Editing a nanobody against an archaeal profilin

Our target is profilin from a Thorarchaeota archaeon: MESAIDNAWKALYFNNSKFQAFAVSAGSKIIWQTSNWNLVNGIEEIDHSMRSGADISLDGTEYGTVIREKHRYAGTAPDGKGHLLMAQIVGDTWVIAWVEESAIPALALVDLEMAAIGLKGAV

Our starting nanobody, numbered sequentially along its chain: DVQLVESGGGLVQPGGSLRLSCAASESIASIYAMAWYRQGPGEQRELVAVIFIDDSSVYADSVKGRFTISRDNAKNMVYLLMSNLRPEDTAVYYCNRRDGGPWGQGTQVTVSS

The predicted pose of the binder on its target:
């Protein structure tokens, strides 16, 4: 499981180096995260915001919703603080990623969705 | 900025092998990902291989199974071992950080029939 997630992250980064951080969650728990990103204390609020439809707040940054659908999300932070992306793997499991400000959120989200598809059956 | 000098290119017959070297001007040990790229005649530069800080690697489909990226942090070197070379591998090869940086002059690899 962790080896498959690490491989998916490296393939994603290989294809698009604007991805800077990556994680996998199940409900309000973090299963895996890159060493440069600690979502453990923020994931419960992220999970709640996804259920309620509220804008996501993480580490003092509020991400304005650009895309919110049943299976995917993109939000943009102010002041060049990048974009938060989420894509559903299966059930309550999700990939969560951060991309730098120069990324186009909708295009990066497609790349993230491909990574989520690749993780089906592994999580 | 890290300066990078590529070497080891040359003329080789199809099926042959070459090892490319990339000498870095400073430590690469803390760089998250180093990469090899190539640019064929009239083509855009394309990513060939990446080596990560944990020594794992990822390859473009066109070279998987034939090319091996490696590094030696003590010598500040990145290598690309190319085997079973094909005419379509003809290109100028460059190394760089995966997240960008100044390009070196590259090293020419020519696979001729």
């Amino acid at each position: 499981m962790e080896s498959a997630i690490d491989n998916a992250w490296k393939a994603l980064y290989f294809n698009n180096s604007k991805f800077q951080a990556f994680a996998v969650s199940a409900g309000s728990k973090i299963i895996w995260q890159t060493s440069n990103w600690n979502l453990v204390n923020g994931i419960e609020e992220i999970d709640h915001s996804m259920r309620s439809g509220a804008d996501i707040s993480l580490d003092g940054t509020e991400y304005g919703t650009v895309i919110r659908e049943k299976h995917r999300y993109a939000g943009t932070a102010p002041d060049g603080k990048g974009h938060l992306l989420m894509a559903q793997i299966v059930g309550d499991t999700w990939v969560i990623a951060w991309v730098e400000e120069s990324a186009i959120p909708a295009l990066a989200l497609v790349d993230l969705e491909m990574a989520a598809i690749g993780l089906k059956g592994a999580v | 900025d890290v300066q990078l000098v590529e070497s080891g290119g040359g003329l080789v017959q199809p099926g042959g092998s070459l090892r490319l070297s990339c000498a870095a001007s400073e430590s690469i040990a803390s760089i998250y990902a180093m990469a090899w790229y190539r640019q064929g005649p009239g083509e855009q530069r394309e990513l060939v291989a990446v080596i990560f800080i944990d020594d794992s690697s990822v390859y473009a489909d066109s070279v998987k199974g034939r090319f091996t990226i490696s590094r030696d942090n003590a010598k500040n070197m990145v290598y690309l071992l190319m085997s079973n070379l094909r005419p379509e591998d003809t290109a100028v090869y460059y190394c760089n950080r995966r997240d960008g940086g100044p390009w070196g002059q590259g090293t020419q690899v020519t696979v001729s029939s």

Nothing here is measured in a lab: every structure and every outcome is a computed prediction.

We begin with R98G, in the binder's CDR3, and the prediction is strongly unfavorable. R98 rests against the target's Y13 and S17 and hydrogen-bonds to the backbone of F14. Glycine has no side chain to do that, and the mutant finds no reliable pose, so this starting design seems to lean on those contacts.

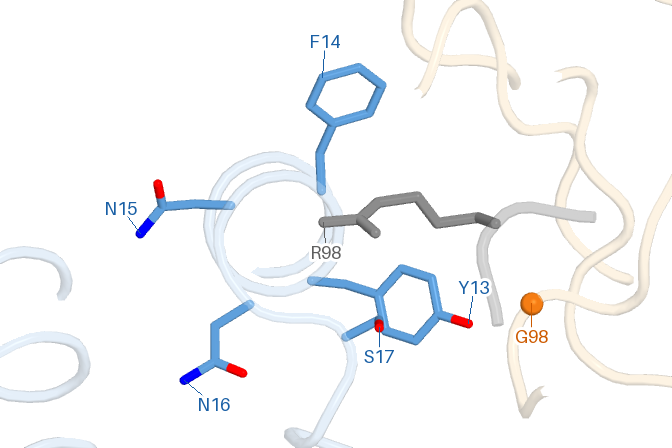
R98G near target Y13, F14 and S17, with the old side chain gray, the new one orange and target residues blue. Here and below, any dashes link polar atoms that lie close in one sampled model; a bond that most other predictions lack is treated as absent in the text.

On the matter of A33L+D54N, predicted binding suffers badly. The binder's A33, in CDR1, only grazes target Y13, while its D54, in CDR2, forms a salt bridge with target K10. Leucine may crowd the site and asparagine gives up the charge, but with no trustworthy pose we can't divide the blame.

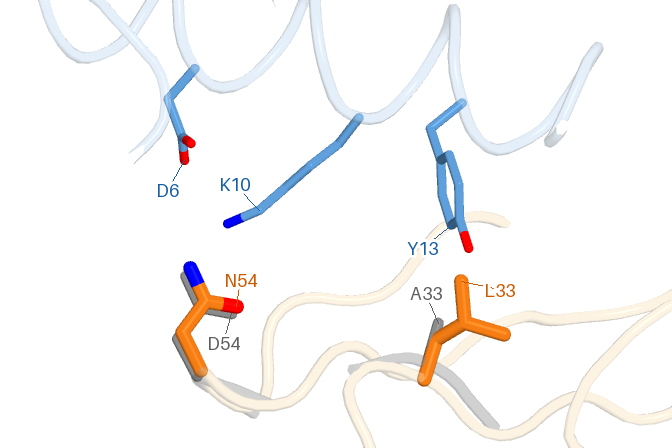
A33L+D54N laid onto the earlier pose, near target D6, K10 and Y13.

The D54R mutant's predicted affinity falls sharply. The binder's aspartate sits close to two target charges, the negative D6 and the positive K10. Arginine could suit the first but would repel the second, and no convincing complex emerges. The salt bridge apparently outweighs the awkward neighbor.

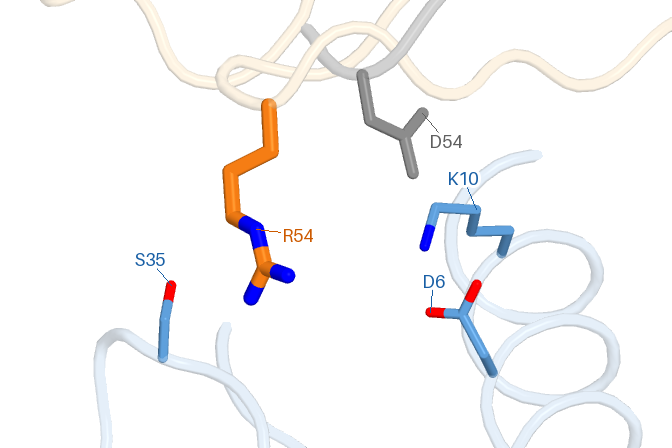
D54R near target D6, K10 and S35.

Following S56G, the binder is expected to hold the target more tightly. This CDR2 serine hydrogen-bonds to target K10, whereas glycine hardly reaches it. The contacts don't explain the gain, though glycine may let the loop bend more comfortably. We carry S56G forward as the running best.

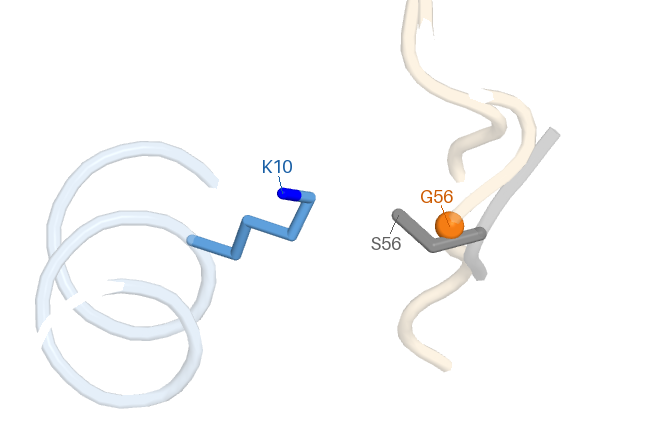
S56G beside target K10.

Y32W is strongly unfavorable for predicted binding. In CDR1, the binder's tyrosine hydrogen-bonds to target W9 and lies against Y13. Tryptophan leaves the placement uncertain, perhaps because its double ring is too large for this spot.

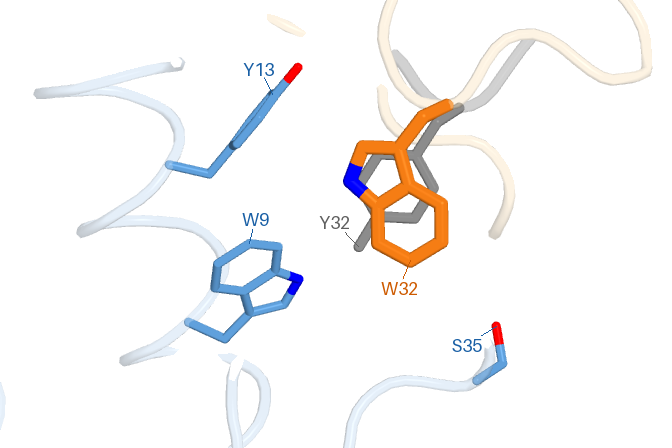
Y32W near target W9, Y13 and S35.

For V58Y+D99F, the prediction is heavily unfavorable. The binder's V58, in CDR2, nestles against target K10 and F14, and its D99, in CDR3, just brushes Y13. Both become bulky aromatics, and there is no dependable pose. Crowding is plausible, but either edit could be responsible.

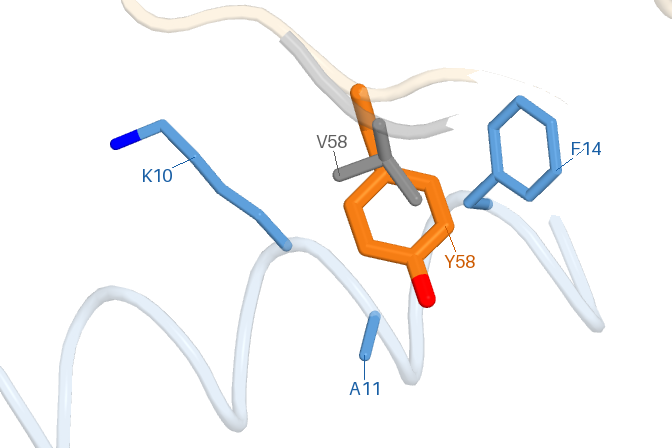
V58Y near target K10, A11 and F14.

With V58Y+R98M, modelled binding suffers greatly, again without a credible pose. In the running best, the binder's R98 hydrogen-bonds to target S17 as well as the F14 backbone. Methionine keeps much of the length but loses those donors, while tyrosine again enlarges binder position 58, so the causes are tangled.

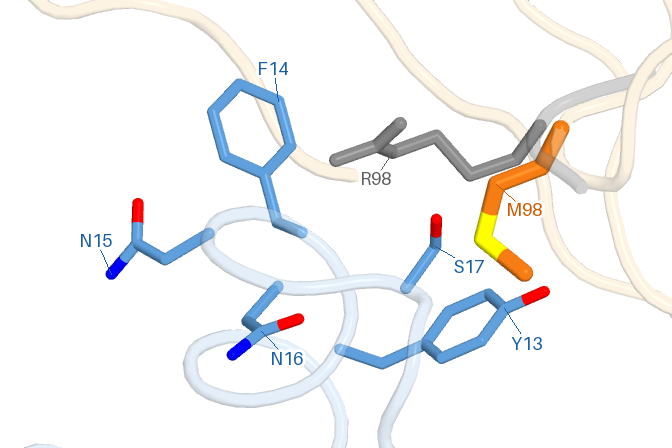
R98M laid onto the earlier pose, near target Y13, F14 and S17.

The F52D mutant's computed affinity drops steeply. The binder's F52, in CDR2, presses against target K10 and Y13. You might expect aspartate to welcome a lysine, yet no clear pose survives. The likely lesson is that lysine also has a long hydrocarbon stem, and that this patch prefers a broad nonpolar face.

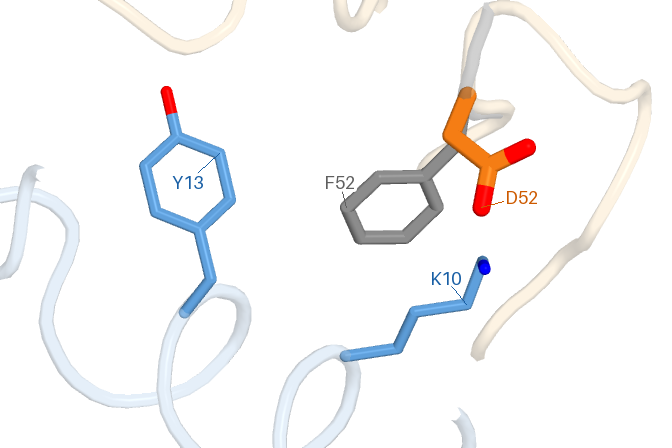
F52D laid onto the earlier pose, near target K10 and Y13.

Following S30G, the binder should, by prediction, hold about as tightly as the running best. Neither serine nor glycine makes lasting contact with the target from this CDR1 position. The binder's R98 picks up a backbone hydrogen bond with target S17, to no evident benefit, and we keep the serine.

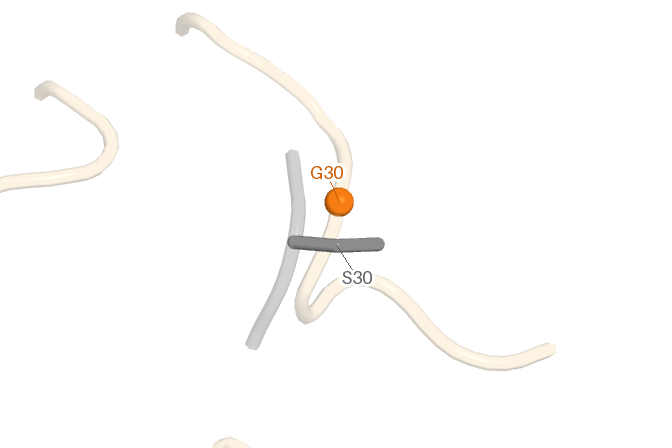
S30G, with no target residue close enough to draw.

F52N+Y59T is predicted to be very unfavorable for binding. The binder's ring against target K10 and Y13 becomes a small amide, and its Y59, a CDR2 residue that only skims target F14, shrinks too. The pose is unresolved. Given F52D, I suspect the lost phenylalanine, though this pair doesn't isolate it.

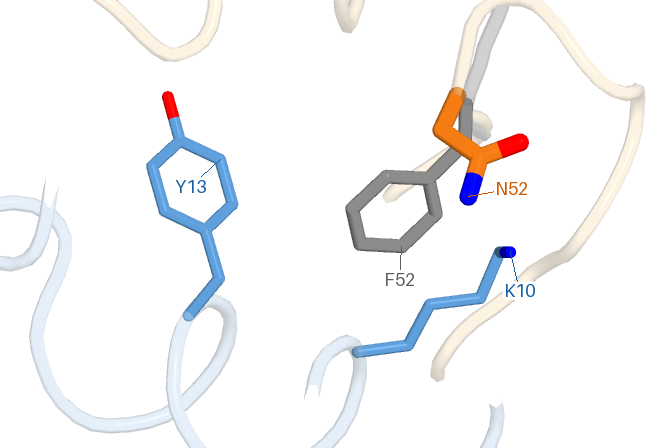
F52N laid onto the earlier pose, near target K10 and Y13.

For R98H, the prediction is unfavorable. Here we do have a pose: the binder's histidine leans on target Y13 and hydrogen-bonds to it, but arginine's bonds to F14 and S17 are gone. The shorter side chain seems to offer too little in exchange.

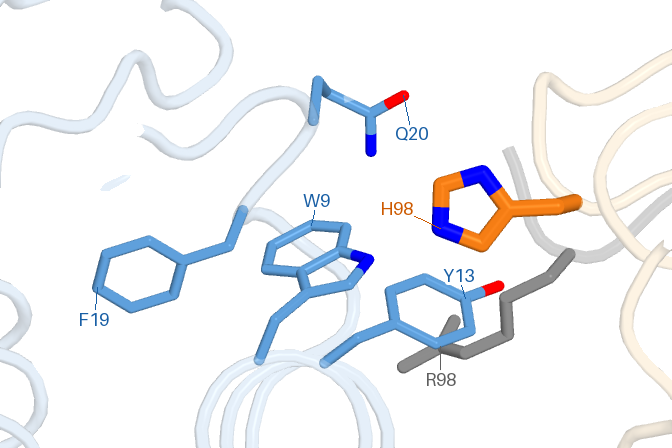
R98H, with the old binder laid onto the new pose, near target W9, Y13, F19 and Q20.

When it comes to V58F+R98M, predicted binding suffers severely, and the binder has no settled placement. Methionine again forfeits the arginine's hydrogen bonds, and a ring replaces the compact valine against target K10 and F14. Every aromatic at binder position 58 has fared poorly, but always alongside another edit.

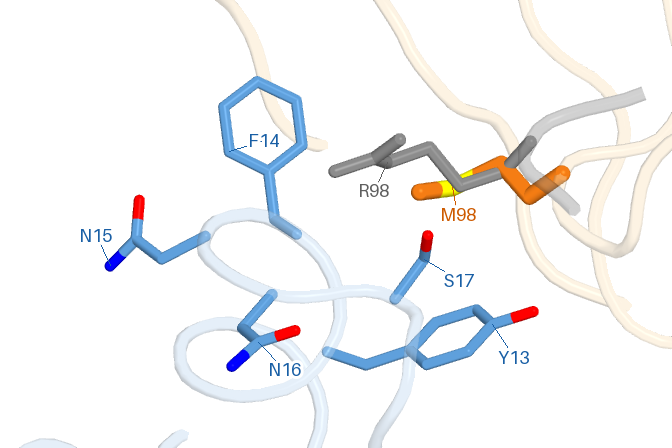
R98M near target Y13, F14 and S17.

The Y32F mutant's predicted affinity increases. Without its hydroxyl, the binder's ring trades the hydrogen bond to target W9 for packing against it, and stays in touch with Y13. Elsewhere, binder R98 loses its hydrogen bond to target S17. So two hydrogen bonds go and the design still improves, which suggests that this aromatic patch prefers a plain ring of modest size. Y32F joins S56G in the running best.

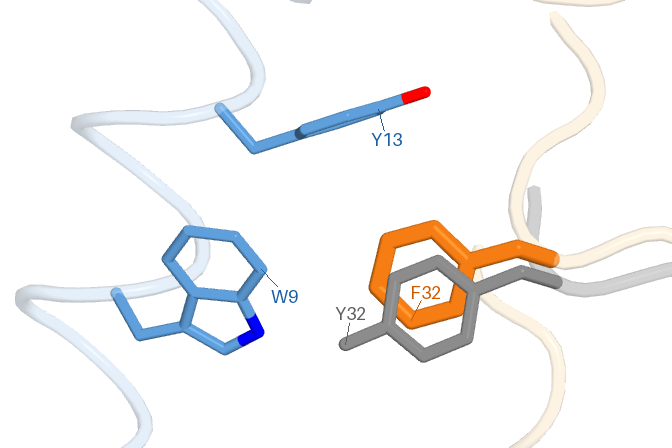
Y32F beside target W9 and Y13.

Following A33V+R98G, the binder is predicted to grip more tightly, and both edits are carried forward. Its V33 sits against target Y13, as the alanine now does, but with more nonpolar surface. Its G98 gives up arginine's contacts and makes a backbone hydrogen bond to Q20, on a target strand. The binder's F32 leaves Y13 and gains the target's loop residues T34 and N36, while binder F52 gains target W9.

Remember that R98G alone did very badly in the starting design. Here, losing the arginine may let the binder settle differently, with valine supporting it at target Y13. But S56G and Y32F are also present now, so we can't credit any single edit.

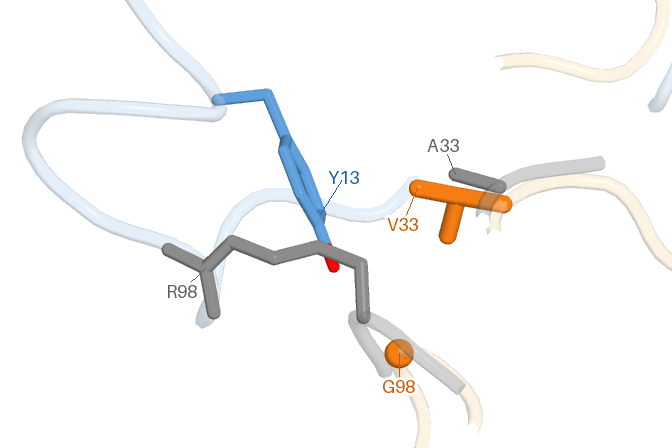
A33V+R98G, with the old binder laid onto the new pose, beside target Y13.

F52I+G56A is markedly unfavorable for modelled binding and yields no reliable pose. The binder's F52 now spans target W9, K10 and Y13, and isoleucine, though nonpolar, lacks its flat face. Alanine also puts a side chain back at binder position 56, near target K10, where removing one helped. Either could matter.

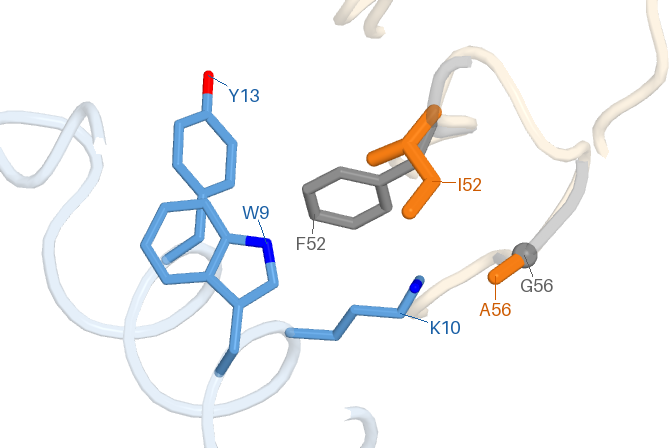
F52I+G56A laid onto the earlier pose, near target W9, K10 and Y13.

For F52D+I53S, the prediction is deeply unfavorable, with no convincing placement. The binder's I53, in CDR2, has only a glancing contact with target S35. Aspartate at binder position 52 was already costly alone, so losing that ring may be explanation enough.

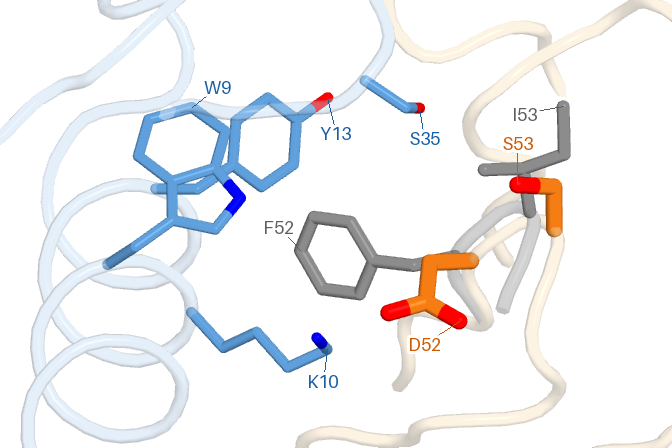
F52D+I53S laid onto the earlier pose, near target W9, K10, Y13 and S35.

With F32Y+G98K, predicted binding suffers greatly, although a pose remains. The binder's Y32 hydrogen-bonds to target W9 and packs against it, but loses T34 and N36. Its K98 lies against target Y13 and bonds to S17, while the backbone bond to Q20 disappears, and binder F52 loses target W9. Together, the edits seem to pull the interface back toward its earlier arrangement.

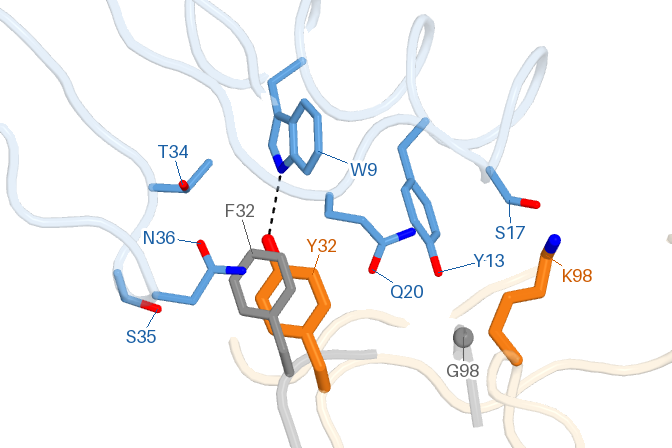
F32Y+G98K near target W9, Y13, S17, Q20, T34 and N36.

The best design overall carries Y32F+A33V+S56G+R98G. It is predicted to bind far better than the start, with a confidently modelled interface: DVQLVESGGGLVQPGGSLRLSCAASESIASIFVMAWYRQGPGEQRELVAVIFIDDGSVYADSVKGRFTISRDNAKNMVYLLMSNLRPEDTAVYYCNRGDGGPWGQGTQVTVSS

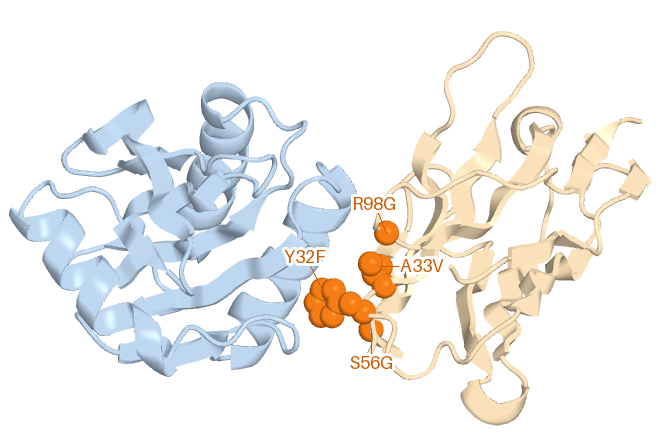
The final complex, target pale blue and binder pale orange, with the changed side chains as orange spheres.

So what does this target want? The predictions favor nonpolar cover for its helical W9, K10, Y13 and F14. On the binder, that means phenylalanine at 52 across the first three, phenylalanine at 32 against target W9, T34 and N36, and valine at 33 against target Y13. The binder's L47, V50, V58 and A60 gather around target F14, though none was tested alone.

Around that core, the predictions favor the binder's aspartate at 54 for target K10, and glycine at 56. Glycine at 98, bonding through its backbone to target Q20, is favored only in the company of the other retained edits. They argue against replacing the binder's F52, reversing the charge at 54, or putting tryptophan at 32, and less certainly against aromatics at 58. And they caution against prizing hydrogen bonds for their own sake, since every improvement here gives up at least one.